A minibinder on a sialidase strand edge: one swap after another

Our target today is an exo-alpha-sialidase from Bacteroidota, possibly just one domain of it, and this is the sequence we work with: MDGVMIATDQKGIKRSTDNGKHWEWVIAEGGVGIAVERINRGIAAITYSAATKSRRLRISMDKGETWQIIDEGMPPSPLISSIKQVGQYLICGHPDGIYRSADMGKTWKKVLRGVNDKESLFIEAWKNSSSENKMVFKLHVSGDTLYAAVVPAGC

The binder is a minibinder of 67 residues, and it starts out as: SFMYLGKLILYDKKNNKLPIYIQNSSREKVEERAKELLKAIKGTVRATLYIKGDDGKKWKDEYKKEN

Structure prediction before any mutation:
């Protein structure tokens, strides 16, 4: 029953193979671990990197032992907000839009523009903050359906 | 690559808006999920759904929440 546990932490991403008794760092680049997400054949993680002043998106296909950067098909951003898998697609929430990859992050296509576009509608809640606040997508998956809500960055 | 993207605008009784985006390979499922969200989210009274397919075709529907 002892699987691999992957957890976010202030200093990055850590891994345990003994049900949380001992932990080792698997991503430790001086920035906070933002999210971990199970995907069909692996694990995705979002961390902040002080060196690039951006959030980095990685996948691991070996239960968290090694990690591969997969964010280079999207503009760098400190506000990459979520990563999910729906069917064979990876979906990434970005302030610039929603990006979709059919090849596990090797390439990305923007499939929805960000909410600061002329064609987007704002909700009253974020209109009450600053008109210059960045909005990001918070993703949720249920079955074969992806949902995205627009929220202020930092929520 | 034959996905449908729905922009669901939910309204409360004061006309405040809550946009939710829904993506599925079936347009009918996008419509169904939109109706489910209108029913499930407290305080919403009506919705507008805009759907765009990967081929650029577009649809628009409006819904009211039943009492």
């Amino acid at each position: 029953m002892d699987g691999v546990m992957i957890a976010t932490d202030q200093k990055g991403i850590k891994r345990s193979t003994d049900n949380g008794k001992h932990w080792e760092w698997v991503i430790a680049e001086g920035g906070v671990g933002i999210a971990v997400e199970r995907i069909n054949r692996g694990i995705a993680a979002i961390t902040y990197s002080a060196a690039t002043k951006s959030r980095r998106l990685r996948i691991s296909m070996d239960k968290g032992e090694t990690w591969q950067i997969i964010d280079e098909g999207m503009p760098p951003s400190p506000l990459i907000s979520s990563i999910k898998q729906v069917g064979q697609y990876l979906i990434c929430g970005h302030p610039d839009g929603i990006y979709r990859s059919a090849d596990m992050g090797k390439t990305w296509k923007k499939v929805l523009r960000g909410v600061n576009d002329k064609e987007s509608l704002f909700i009253e809640a974020w209109k009450n903050s600053s008109s210059e606040n960045k909005m990001v997508f918070k993703l949720h998956v249920s079955g074969d359906t992806l949902y995205a809500a627009v929220v202020p960055a930092g929520c | 690559s034959f996905m449908y993207l729905g922009k669901l605008i939910l309204y409360d009784k004061k006309n405040n808006k809550l946009p939710i985006y829904i993506q599925n390979s079936s347009r009918e499922k996008v419509e169904e999920r939109a109706k489910e969200l209108l029913k499930a989210i407290k305080g919403t009274v009506r919705a507008t759904l805009y759907i765009k397919g990967d081929d650029g075709k577009k649809w628009k529907d409006e819904y009211k929440k039943e009492n």

Sialidases are enzymes that clip sialic acid from sugar chains. Everything I describe, poses and effects alike, is inferred from how a structure prediction model judges the interface; nothing here is measured.

Let me walk you around the site. The target offers mostly strands, with an apolar patch made by I98, L112, F122, F137, L146 and A148. Beside it lie Y147, T145 and the acidic D144, and further off sit Y89 and the basic R100.

The binder lays its second strand along this surface. Y21 rests on L112 and F137, and its backbone pairs with the backbone of A148. Q23 pairs the same way with L146, while I22 faces Y147. The N24 side chain hydrogen-bonds to D144 and T145. From the first helix, K29 forms a salt bridge with D144, R33 covers T145 and Y147, and L37 also meets Y147. At the edges, L5 touches L112, the S1 backbone hydrogen-bonds to Y89, and D54 forms a salt bridge with R100.

The first candidate carries two swaps, K to E at position 7 and N to Y at position 24. K7, on the first strand, only grazes E119 and L121, whereas N24 holds D144 and T145 through hydrogen bonds. Predicted affinity decreases, and the model no longer places the binder with confidence. Y24 probably cannot replace the amide's hydrogen bonds, and E7 would bring a negative charge near E119, but the pair is tested together, so neither swap can be blamed alone. The starting design remains the best design so far.

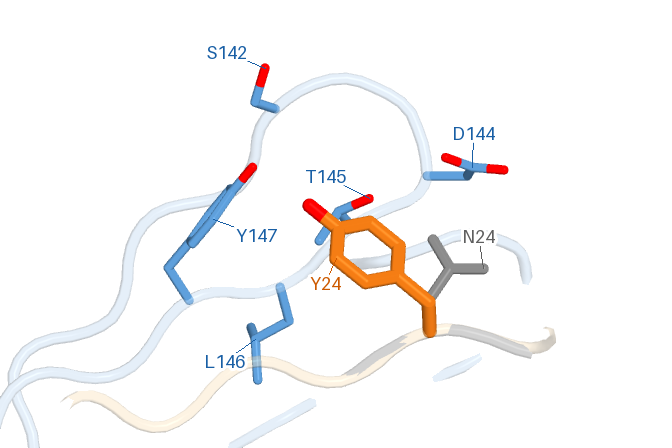
N24Y beside D144, T145 and Y147 of the target, with the old side chain gray, the new one orange and the target's residues blue; the variant is laid onto the earlier design's pose. Here and below, any dashes link polar atoms that lie close in one sampled model; a bond that most other predictions lack is treated as absent in the text.

Next comes a single swap, Y to D at position 21, in the middle of the second strand. Y21 lies on L112 and F137, with its backbone paired to A148. With aspartate there, predicted affinity decreases and no reliable pose remains from which to read contacts. The likely reason is that a small, charged side chain is a poor substitute for an aromatic ring among apolar residues. The swap is dropped.

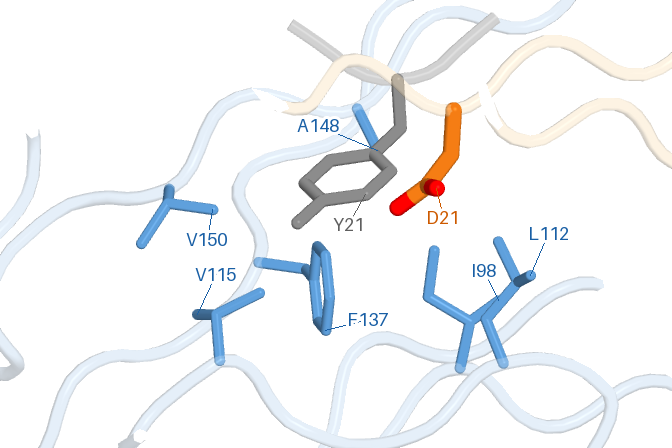
Y21D, with L112, F137 and A148 among the target residues drawn.

The same position gets another try, now Y to R at position 21, again on the starting design. The contacts at stake are the same: L112, F137 and the backbone pairing with A148. R is much longer than D and has the opposite charge. Here too predicted affinity decreases, and the binding pose becomes uncertain. Since both charges fare badly, the apolar surroundings probably disfavor charge itself, whatever its sign. We stay with Y21.

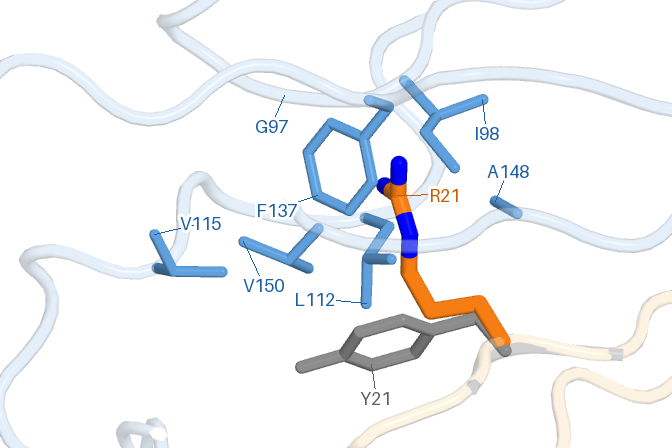
Y21R near L112, F137 and A148, the variant laid onto the earlier design's pose.

The following candidate pairs F to D at position 2, in the opening loop, with L to K at position 18, at the start of the second strand. Neither F2 nor L18 has a lasting contact with the target. Predicted affinity increases, and both swaps carry forward into the new best design so far. D2 and K18 still make no steady contact themselves, though K7 now rests on F122. Trading two exposed apolar side chains for charged ones may suit the binder's surface, but the contacts don't settle it, nor do they say which swap matters.

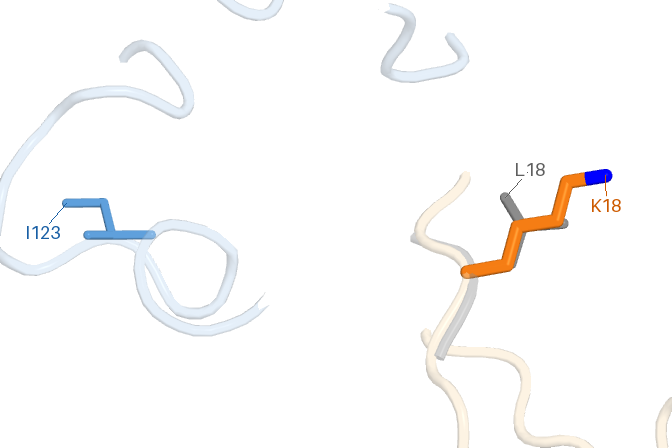
L18K, with I123 of the target drawn.

Now to the helix, with R to K at position 33. In the best design so far, R33 lies against Y147. For this swap, predicted affinity stays about the same. K33 keeps the contact with Y147, although K7 loses its touch on F122 and Y21 its packing on A148. Lysine is also long and positively charged, which probably explains why it serves here nearly as well. With no clear gain, R33 stays.

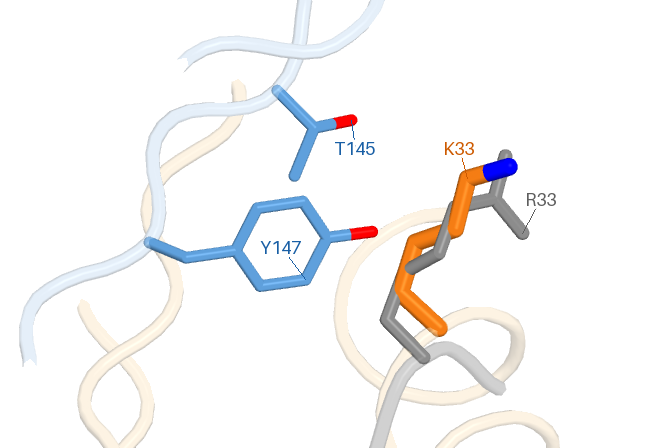
R33K beside T145 and Y147 of the target.

At the same position, R to D at 33 reverses the charge and shortens the side chain. R33's contact with Y147 is what is at risk, and D144 is close by on the target. Predicted affinity decreases sharply, and the complex is no longer modelled with confidence. A negative charge near the acidic D144 is probably unwelcome. The best design so far is unchanged.

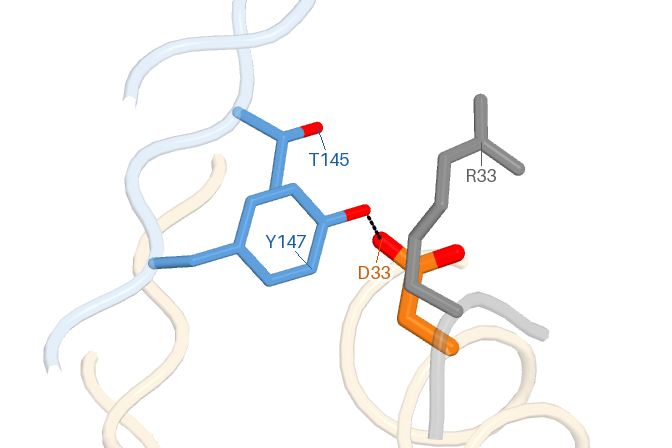
R33D beside T145 and Y147 of the target.

Another candidate combines N to Q at position 24 with R to E at position 33. N24 hydrogen-bonds to D144 and T145, and R33 covers Y147. Predicted affinity again falls by a large margin, without a trustworthy pose. E33, like the D33 we have just seen, puts a negative charge close to D144, which may be enough to account for the drop. Whether the longer amide at position 24 does harm of its own can't be told from this pair. Neither swap is kept.

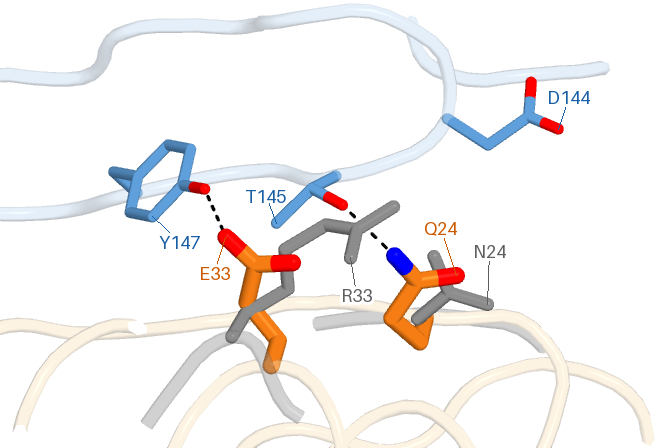
N24Q and R33E, with D144, T145 and Y147 of the target.

Then two swaps on neighboring strands: L to I at position 5 and Y to R at position 21. L5 rests on L112. Y21 now reaches L112, F122, F137 and A148, and still pairs with A148 through its backbone. The result is a large decrease in predicted affinity, and the interface can't be read with any certainty. R21 alone already did poorly in the starting design, again plausibly because of its charge in an apolar patch; what I5 adds remains open. Both are set aside.

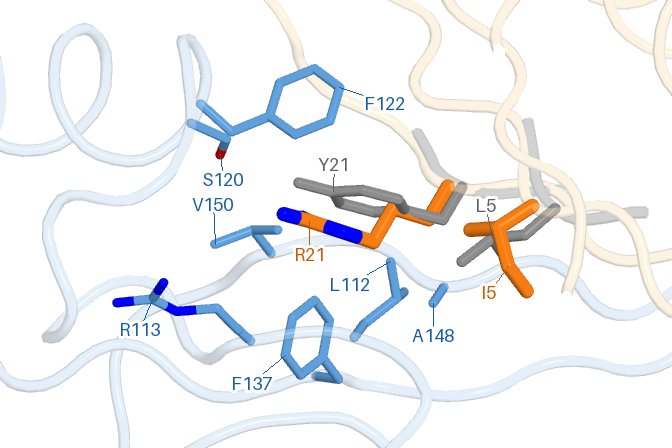
Y21R and L5I, with L112, F122, F137 and A148 among the target residues drawn.

Back to the helix for R to Y at position 33. This trades a long, charged side chain for an aromatic one, facing Y147. One might hope for two rings resting on each other. Instead, predicted affinity decreases by a wide margin, with no dependable pose. Tyrosine lacks the positive charge that R and K share, and near D144 that is a plausible reason. R33 holds its place.

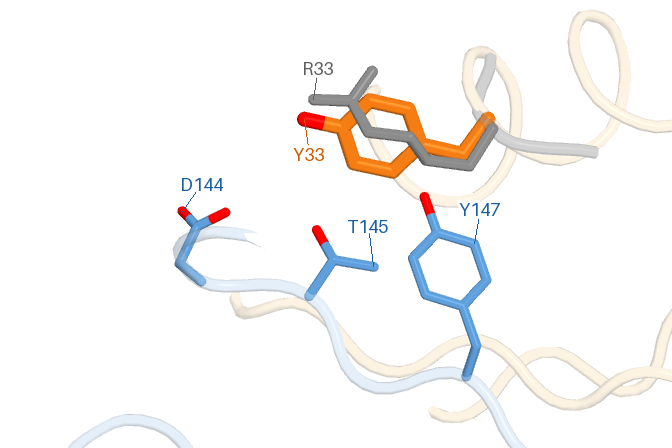
R33Y beside D144, T145 and Y147 of the target.

At the very start of the chain, S to A at position 1 removes a hydroxyl and little else. In the best design so far, S1 makes only slight contact with Y89. Even so, predicted affinity decreases, and the model loses confidence in the pose. Alanine still has a backbone that could hydrogen-bond to Y89, so the contacts give no good explanation for this one. S1 is retained.

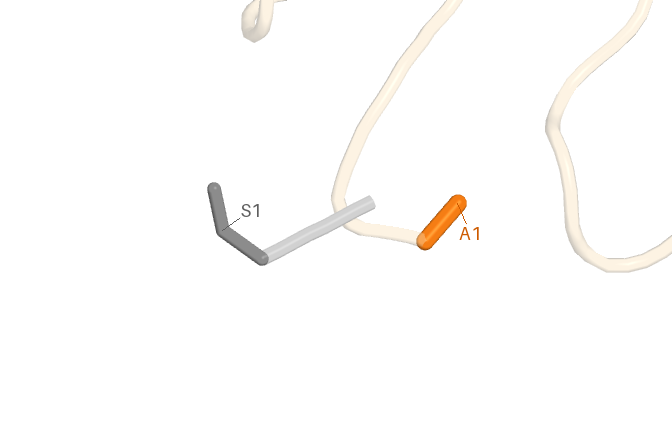
S1A, the variant laid onto the earlier design's pose, with no target residue close enough to be drawn.

In a loop far along the chain, the swap is D to G at position 54. D54 forms a salt bridge with R100 of the target. Predicted affinity decreases, and the pose is no longer well defined. Glycine has no side chain to answer the positive charge of R100, so losing that salt bridge is the likely cause. D54 stays.

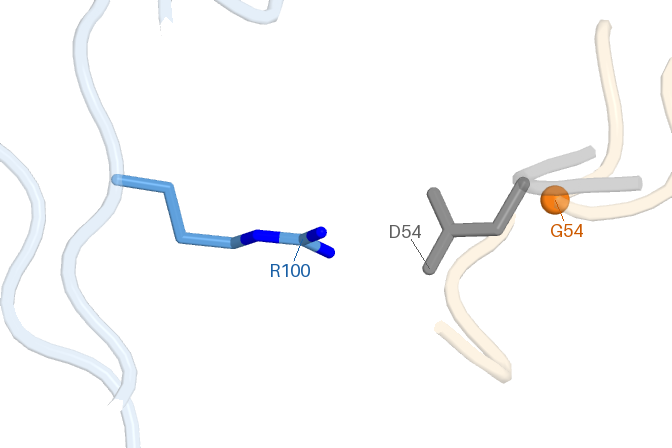
D54G, with R100 of the target.

K to R at position 17 keeps the positive charge, near the start of the second strand. K17 has no steady contact with the target beforehand. This time predicted affinity barely moves. R17 does settle on F122, and R33 adds T145, but K7 lets go of F122. One contact on that ring seems to replace another, which may be why nothing is gained overall. The design keeps K17.

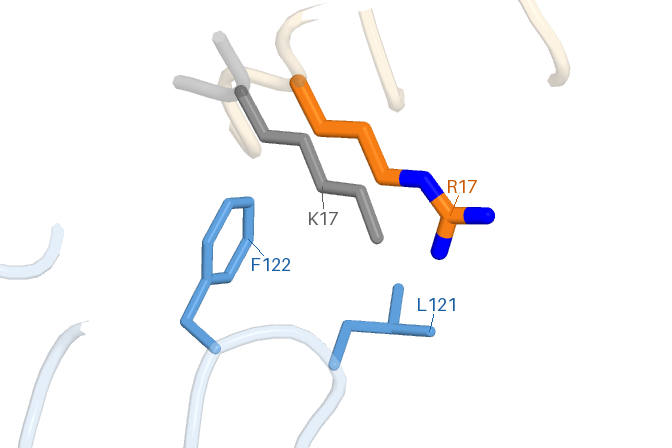
K17R beside L121 and F122 of the target.

I to L at position 22 is as mild a swap as they come: same size, same apolar character, different branching. I22 sits on the second strand against Y147. Predicted affinity decreases nonetheless, and confidence in the pose goes with it. The shape of the side chain is the main thing that differs, so the fit against Y147 may be tight, though that is only a guess. I22 remains.

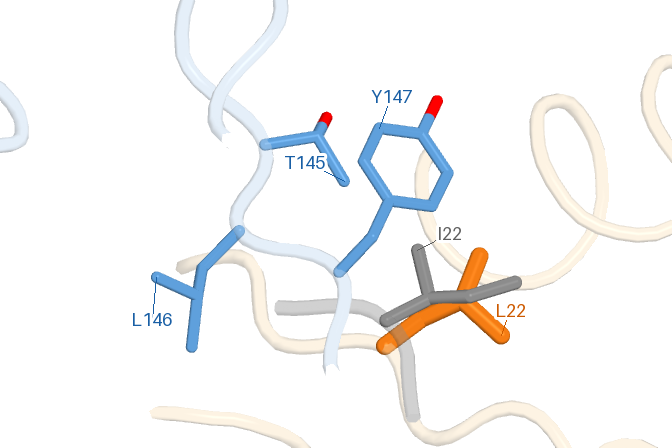
I22L, with T145, L146 and Y147 of the target.

L37, on the first helix, meets that same Y147 from another side, and here the swap is L to H. Predicted affinity decreases, with no pose the model will stand behind. Histidine is more polar than leucine and probably makes a weaker apolar contact. L37 is kept.

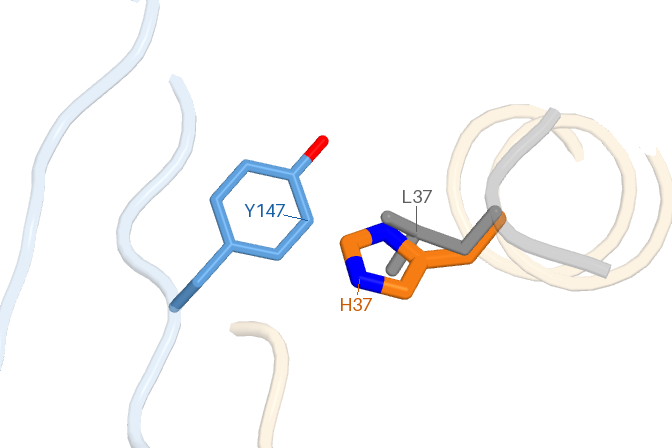
L37H beside Y147 of the target.

Y to K at position 50 takes us to the third strand, away from the interface. Y50 has no steady contact with the target, and neither does the lysine. Yet predicted affinity increases, so K50 joins D2 and K18 in the best design so far. The contacts don't explain it: P19 even loses its touch on F122, and Y21 its packing on A148. A charged side chain may simply suit an exposed position better than an aromatic one.

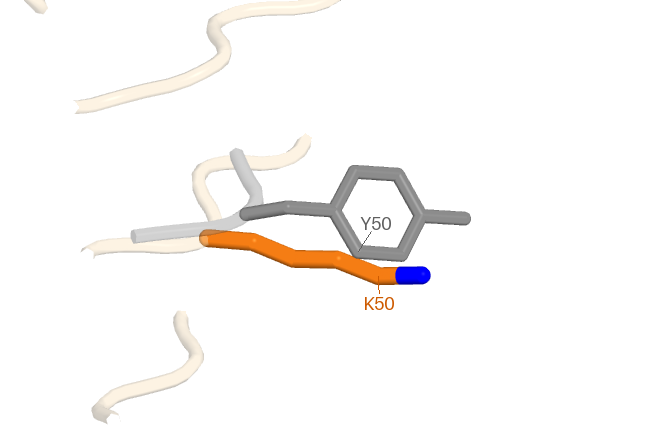
Y50K, with no target residue close enough to be drawn.

Q to M at position 23 returns us to the heart of the second strand. Q23 rests on L146 and pairs with it through the backbone. Predicted affinity increases by a large margin, and M23 is carried forward. The backbone pairing with L146 survives, the side chain now covers I98 as well as L146, and K17 picks up F122. The likely reason is that an apolar, flexible side chain suits this apolar spot better than a polar amide.

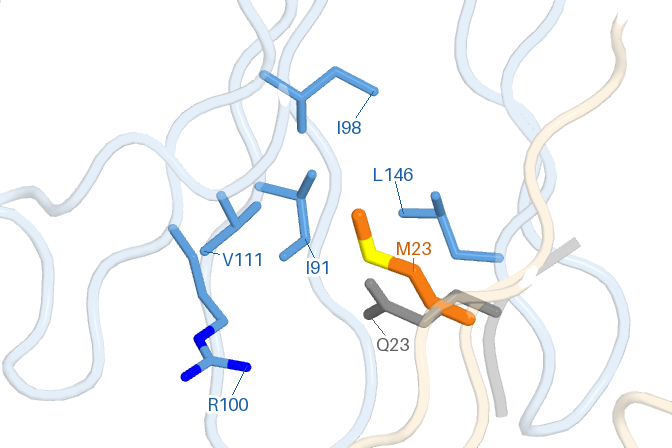
Q23M, with I98, V111 and L146 among the target residues drawn.

N to D at position 16 adds a negative charge in the turn leading into the second strand. N16 has no steady contact with the target, and D16 finds none. Predicted affinity holds level, as one might expect so far from the surface. N16 stays.

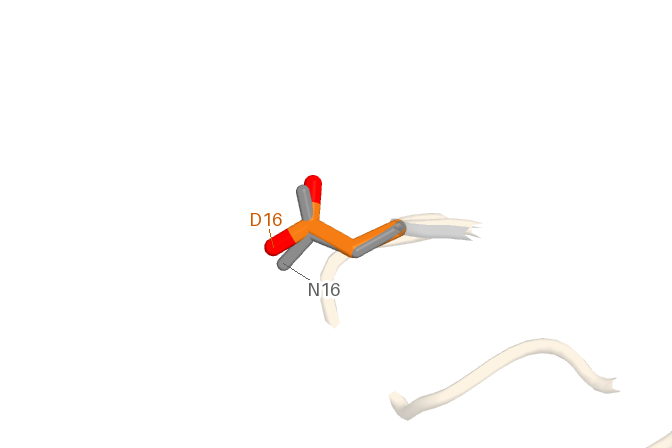
N16D, the old binder laid onto the new pose, with no target residue close enough to be drawn.

K to L at position 18 undoes one of the swaps adopted earlier. K18 just brushes F122. Predicted affinity is essentially unchanged: L18 brushes L121 instead, and K17 loses F122. With such slight contacts either way, the side chain here probably matters little in this version of the design. K18 is kept.

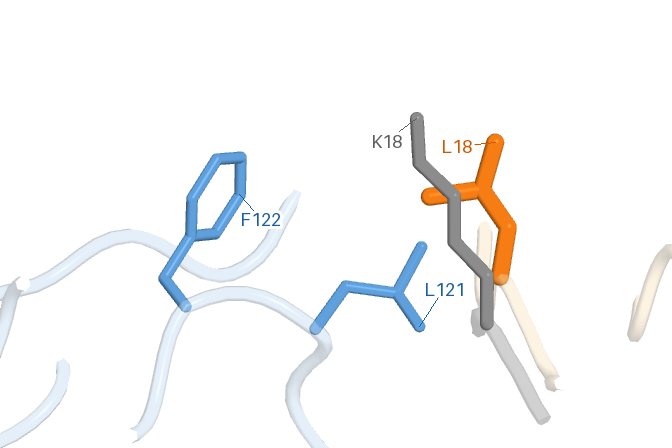
K18L beside L121 and F122 of the target.

E to T at position 62, on the fourth strand, removes a negative charge. Neither E62 nor T62 has a steady contact with the target. Predicted affinity shows no clear change, which fits a position facing away from the interface. E62 stays.

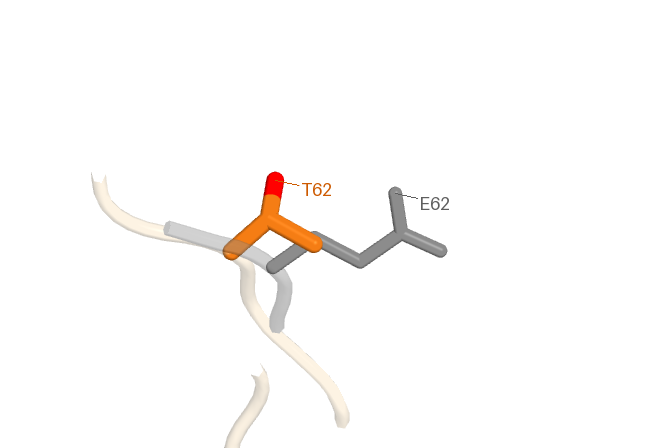
E62T, with no target residue close enough to be drawn.

That brings us to the overall best, which carries F2D, L18K, Y50K and Q23M and has a much higher predicted affinity than the starting design: SDMYLGKLILYDKKNNKKPIYIMNSSREKVEERAKELLKAIKGTVRATLKIKGDDGKKWKDEYKKEN

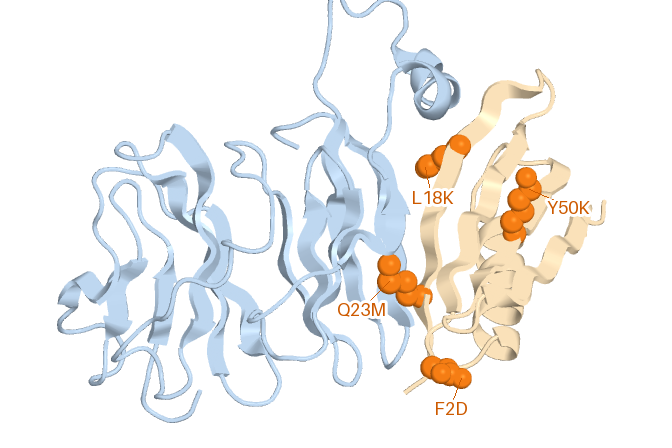
The whole final complex, target pale blue and binder pale orange, with the side chains that differ from the start as orange spheres.

So what does this target want from a binder? The predictions favor a second strand that pairs with the target's backbone at L146 and A148 and shows it apolar side chains. Position 21 calls for an aromatic ring over L112 and F137, and both charged replacements do badly. Position 23 favors methionine over glutamine, against I98 and L146. Position 22 prefers isoleucine even to leucine.

On the helix, position 33 wants a long, positively charged side chain beside Y147 and D144. Arginine and lysine do about equally well; aspartate and tyrosine do far worse, as does glutamate, though that was tested only alongside N24Q. Position 37 favors leucine over histidine. Near R100, an acidic residue at position 54 is worth keeping. N24, with its hydrogen bonds to D144 and T145, looks worth keeping too, but it was only ever changed together with another residue, so that advice is tentative.

Away from the contacts, the predictions tolerate changes at positions 16 and 62 and reward lysine at position 50. F2D and L18K help as a pair, with their shares unknown, and putting leucine back at 18 later costs nothing clear. What to avoid, then, is charge in the apolar patch, a negative charge near D144, and the assumption that a mild swap is a safe one: S1A and I22L both lower predicted affinity, and the contacts only partly tell us why.